The binder covers a loop-rich surface of the thiol:disulfide interchange protein DsbE homolog from Paracoccus denitrificans. This patch takes in the Trp-Cys-Pro-Pro-Cys motif and a neighbouring Thr-Ala-Pro-Pro loop, with lysine and arginine side chains around it.

Target sequence: LLRDDPDALPSAMIGREAPSVGEATLPGKVQLTDEMLRQPGVKLVNFWASWCPPCRAEHPTLTELSARLPVYGVDLKDPEGAALGFLSEHGDPFHALAADPRGRVAIDWGVTAPPETFIIDGSGRILHRHAGPLVREDYTNRFLPELEKALAAE

The binder is a nanobody, and the series starts from this sequence: QLQLVESGGGLVQPGGSLRLSCEASGFTFSDSFMYWYRQAPGKQRELVAFIWFDGDTNYADSVKGRFTISRDNAKNTVYLQMNSLRPEDTAIYYCVTRQFTEISTPPYWGKGTPVTVSS

The predicted pose of the binder on its target:
């Protein structure tokens, strides 16, 4: 029952082009753009916040993944100083970042709470949505098989 | 300990209105994400609306312009004002919240309040 996430139900976004990531970012970070999502190759978009404990828990997984493929972040409803402090303390796995202080990007992506991670194909389509942190069995048994499937289809 | 108690459901004619309430206890309400889901007979549960801790809102396309979610942090209560109701809005409506642990975001569901829209 605890794994019956309300957002684990079918997502209307799967199979569609990724929505806009907006035009905001964090000071000193590479800005995530919509065009980056349409580049060849599988990439990840991760919605996170510094105030989000499970986002901290999955951070080592994001660091490992960033060595294999582009990992992009959307910083959700987060003061800039807190977000930058979080990345300074835990490391910055993100190839590029968007800031979403009003949750407008999250609304377009159907994100209801961080963390959520999306697998995006080389044409910018959403292949998979993972709600919740990438830890333990949720990562190894649910997320990673979808990622390996996407990478194999490249 | 965590409790979500919905009320305000009932039988209403098409075009009518209802206001659902959800009283919350056992967690810090003002920091929470609150959701309304519904489940019609024979269908999967679907998100209807949700409200962020800061009051920003999001709606399913099927209810935009007709339903309004709101919260009253002083009363630990979230509301769903449903206007211009249609027969396809017939469902059990659930109040939902998600809690943040160190390693998970588990959802907690109320027991639901039935809404029937019928002539």

Residues are numbered sequentially along each chain, not by an antibody scheme. Every structure here is computed and every binding outcome is inferred from those models, with nothing measured.

At the start, aromatic side chains from all three binder CDRs rest on the target around Trp51, Leu76 and Ala113, while acidic binder residues pair with target Lys77, Arg102 and Arg56. Each step makes one or more substitutions in the parent, meaning the best design so far, and is judged against it.

## Step 1: N58Y, Q99L and T105V

Together, N58Y, Q99L and T105V give a better predicted binder, which becomes the parent. In CDR2, Tyr58 lies against target Ile107, as the asparagine did. In CDR3, position 99 has no lasting target contact either way, while Val105 settles on target Pro54, which the threonine only grazed. Binder Asp56 also loses its salt bridge to target Arg102 and fits more closely against Lys77. Extra nonpolar surface plausibly suits the target's isoleucine and proline, but this step cannot divide the credit.

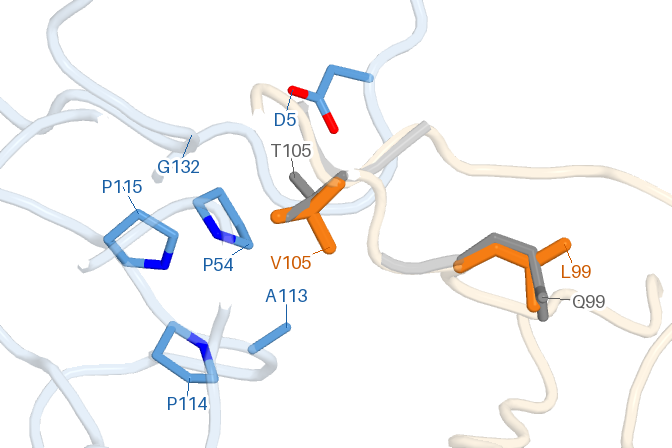
T105V and Q99L, with old side chains in gray, new ones in orange, and target residues including Pro54, Pro114 and Pro115 in blue. Here and below, any dashes link polar atoms that lie close in one sampled model; a bond that most other predictions lack is treated as absent in the text.

## Step 2: W52R

Computed binding drops sharply with W52R, so the parent stays. Trp52 in CDR2 rests against target Leu76, Lys77 and Thr112, whereas the arginine variant cannot be placed reliably on the target. A likely reason is that a broad hydrophobic ring gives way to a positive charge beside a lysine.

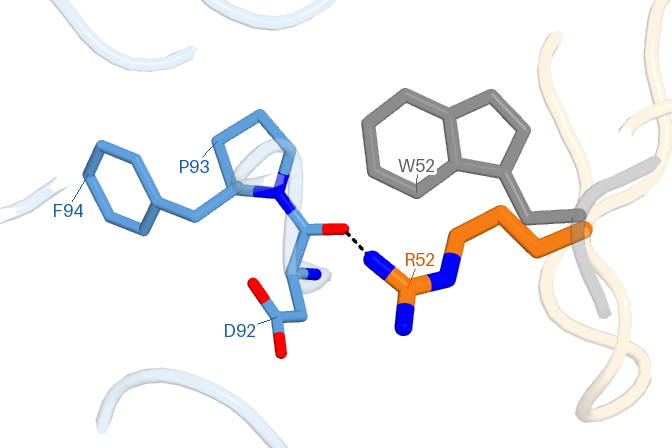
W52R, with the old binder laid onto the new pose and target Asp92, Pro93 and Phe94 drawn.

## Step 3: P106D

P106D is predicted to improve binding and is carried forward. Neither proline nor aspartate at this CDR3 position keeps hold of the target. Elsewhere, binder Phe53 gains contact with target Lys77, and binder Val105 comes away from target Pro54. Removing a proline may let the loop adjust, but the contacts do not explain the gain.

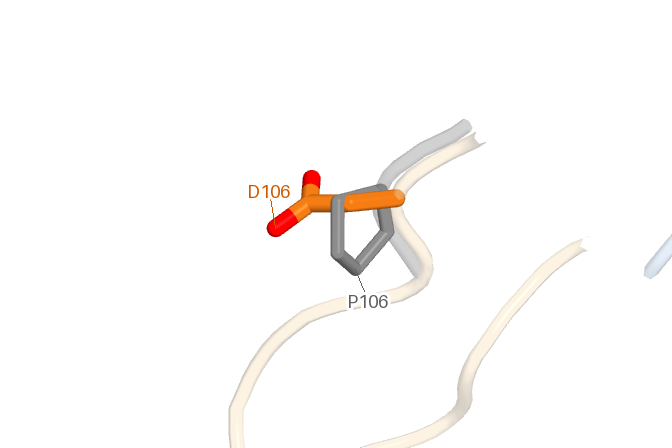
P106D, with no target residue near enough to be drawn.

## Step 4: F33Y, E102L and P107K

Combining F33Y, E102L and P107K makes a much poorer predicted binder, and none is kept. Tyr33 in CDR1 retains target Trp51 and Ala113 and adds Thr112 and Pro114. In CDR3, Leu102 gives up the salt bridge to target Arg56. Lys107 replaces the proline's contact with target Asp4 by a hydrogen bond to that residue's backbone, and forms a salt bridge with target Asp5. The new contacts look attractive, yet the set fares badly, and no single substitution can be blamed from this comparison.

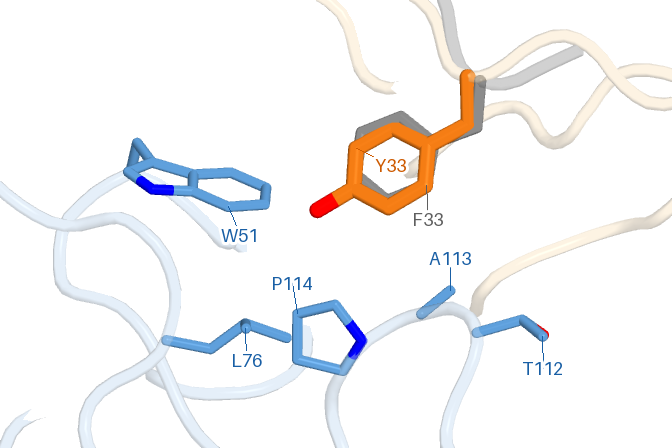
F33Y among target Trp51, Leu76, Thr112, Ala113 and Pro114.

## Step 5: I103R

With I103R, computed binding goes down, and the isoleucine stays. In the parent, this CDR3 residue only brushes the target around Pro133, Val135 and Arg136. The arginine lies directly against target Arg136, so repulsion between the positive charges is a reasonable explanation.

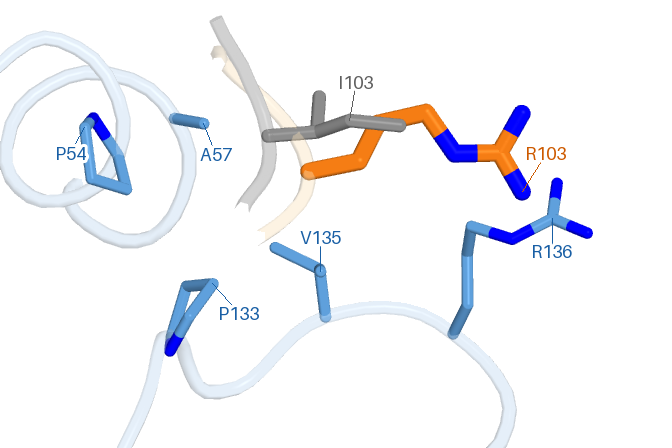
I103R near target Pro54, Ala57, Pro133, Val135 and Arg136.

## Step 6: D54Q

D54Q is predicted to impair binding severely and is dropped. Asp54 in CDR2 forms a salt bridge with target Lys77, and with glutamine there the modelled complex has no dependable arrangement. The longer, neutral amide cannot replace the charge pairing, which suggests that this salt bridge matters even though binder Asp56 reaches the same lysine.

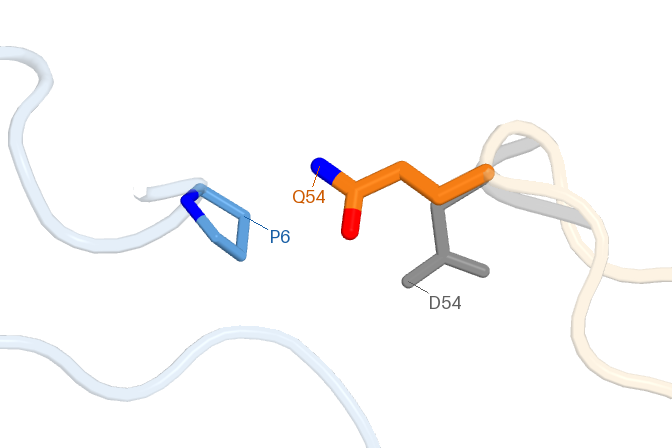
D54Q, with the old binder superimposed on the new pose and target Pro6 drawn.

## Step 7: Y35L

Y35L leaves computed binding about the same, so the parent keeps its tyrosine. Tyr35 in CDR1 touches target Thr112 and hydrogen bonds to its backbone, while leucine preserves only the nonpolar contact. Either that bond contributes little, or new contacts from framework Tyr37 and Arg45 to the target's N-terminal stretch make up for it.

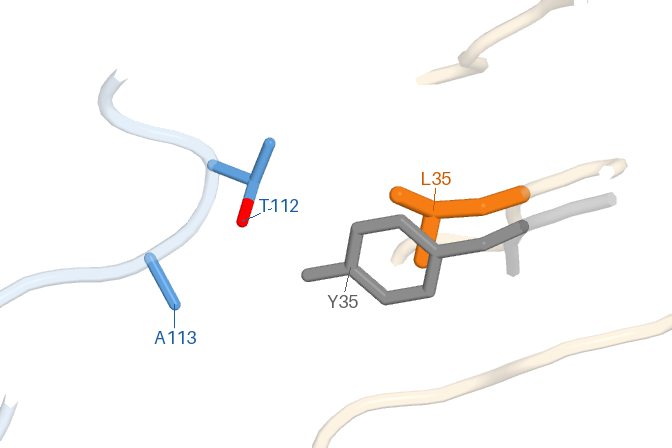
Y35L beside target Thr112 and Ala113.

## Step 8: M34T

The M34T variant is a poorer predicted binder and is set aside. Neither residue at this CDR1 position engages the target consistently. The side chain here usually points into the nanobody core, so a short, branched threonine may change how the loop is supported. In keeping with an indirect effect, binder Phe53 loses contact with target Lys77, and binder Phe100 with target Pro53.

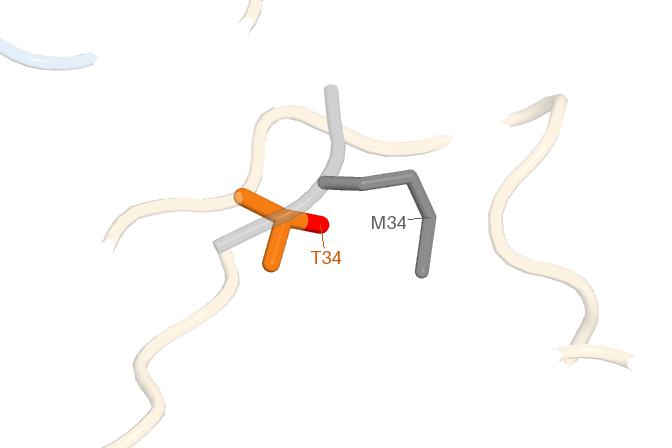
M34T, with no target residue within drawing range.

## Step 9: Y58N

Returning to the starting residue with Y58N probably lowers computed binding, and Tyr58 is retained. Both residues contact target Ile107, and asparagine even adds a hydrogen bond to its backbone, but binder Glu102 loses its salt bridge to target Arg56. The larger ring may cover the isoleucine better. This hints that N58Y contributed in step 1, without settling it.

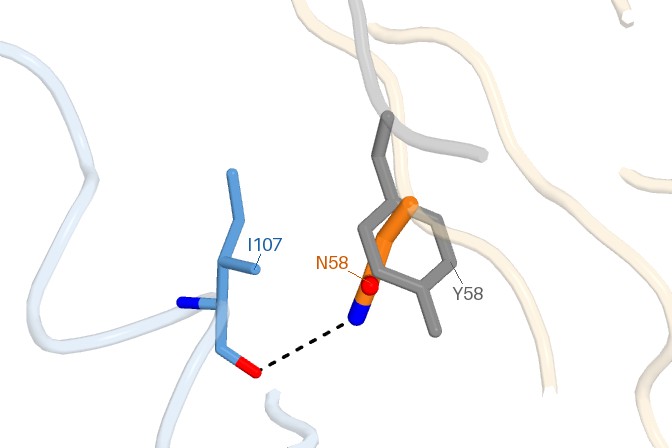
Y58N next to target Ile107.

## Step 10: F100V

F100V brings a large fall in computed binding and is not kept. Phe100 in CDR3 spreads across target Trp51, Cys52, Pro53, Pro54 and Pro114. Valine holds on to Pro54 alone, the binder shifts on the target, and the salt bridge from binder Glu102 to target Arg56 disappears. Valine seems too small to span the gap between the cysteine motif and the adjacent loop.

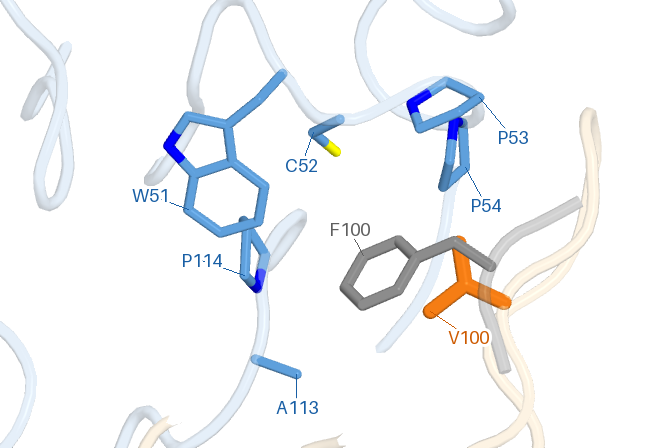
F100V with target Trp51, Cys52, Pro53, Pro54, Ala113 and Pro114.

## Step 11: E102L

On its own, E102L makes no clear difference to predicted binding, and the parent is unchanged. The salt bridge to target Arg56 goes, and leucine merely skims target Pro53, Pro54 and Ala57. That charge pair appears dispensable, although new contacts from binder Tyr37 to target Pro6 and Asp7 may compensate. The large loss in step 4 therefore likely involves F33Y, P107K or an interaction among the substitutions.

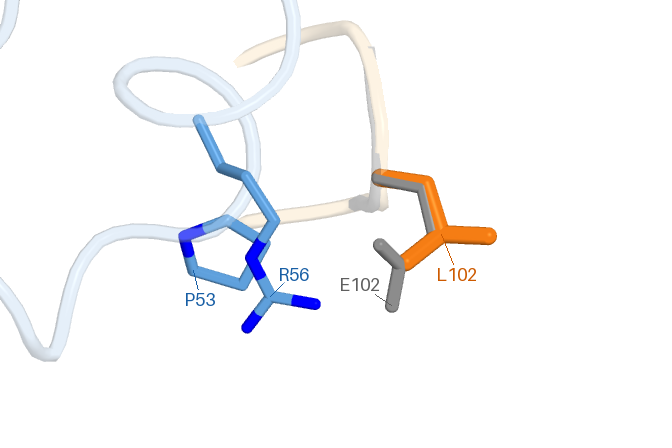
E102L beside target Pro53 and Arg56.

## Step 12: F100Y

Computed binding goes up with F100Y, and this variant becomes the parent. The ring still covers target Cys52, Pro53 and Pro54, though no longer Trp51, and it now hydrogen bonds to the backbone of target Pro114. Framework Trp109 also gains contact with target Pro6. Tyrosine plausibly works because it keeps the aromatic bulk that valine lacked while offering a hydroxyl to a backbone carbonyl.

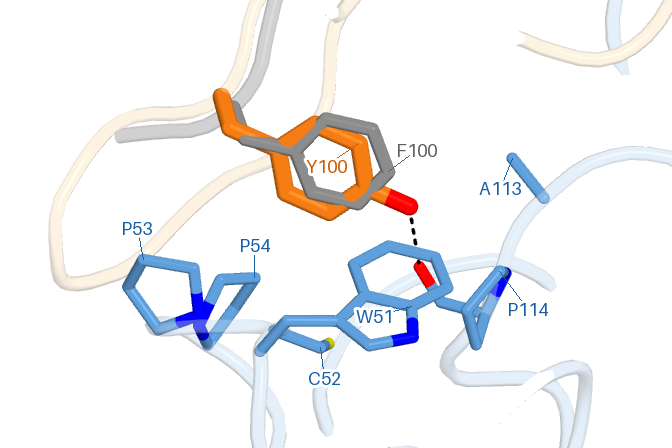
F100Y against target Trp51 through Pro54, Ala113 and Pro114.

## Step 13: W52I

W52I yields a far poorer predicted binder, so Trp52 stays. Isoleucine still touches target Lys77 but no longer Leu76. Binder Phe33, Phe50 and Phe53 also lose their respective contacts with target Ala113, Thr112 and Trp51. Since a hydrophobic replacement fares badly too, charge alone is unlikely to explain step 2. The size and flat shape of the indole seem to matter.

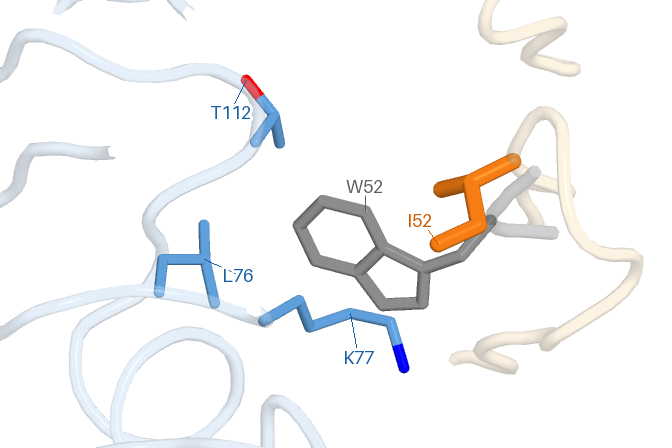
W52I with target Leu76, Lys77 and Thr112.

## Step 14: F33H

Predicted binding holds roughly level with F33H, which is not carried forward. Histidine keeps the contact with target Trp51 and loses the one with Ala113. A smaller, more polar ring appears adequate at this CDR1 position, perhaps because it still meets the tryptophan.

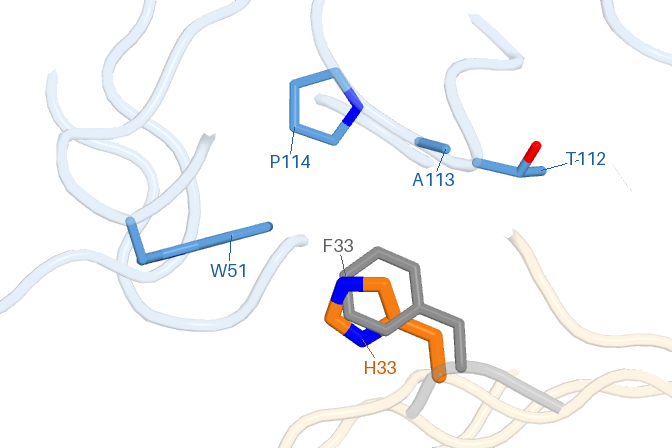
F33H near target Trp51, Thr112, Ala113 and Pro114.

## The resulting design

The best design of the series is the one from step 12, carrying N58Y, Q99L, F100Y, T105V and P106D. It is a far better predicted binder than the start, and its interface is modelled with confidence.

Final sequence: QLQLVESGGGLVQPGGSLRLSCEASGFTFSDSFMYWYRQAPGKQRELVAFIWFDGDTYYADSVKGRFTISRDNAKNTVYLQMNSLRPEDTAIYYCVTRLYTEISVDPYWGKGTPVTVSS

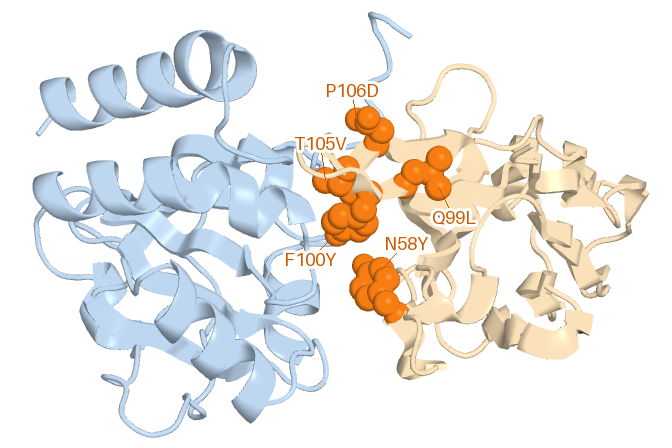
The whole final complex, with the target in pale blue, the binder in pale orange and the side chains that differ from the start as orange spheres.

## What this target wants

The predictions favor large aromatic side chains at two binder anchors: tryptophan at 52 against target Leu76 and Lys77, and a ring at 100 over the cysteine motif, preferably a tyrosine that can bond to the backbone of target Pro114. They also strongly favor aspartate at binder position 54, paired with target Lys77, and more tentatively tyrosine at 58 against target Ile107. Away from direct contact, they prefer methionine to threonine at binder position 34 and aspartate to proline at 106.

There is more latitude at binder positions 33, 35 and 102, where histidine, leucine and leucine, respectively, each leave computed binding about the same. The models argue against replacing the anchor rings with aliphatic or charged side chains, neutralizing binder Asp54, putting a positive charge beside target Arg136, and combining F33Y, E102L and P107K.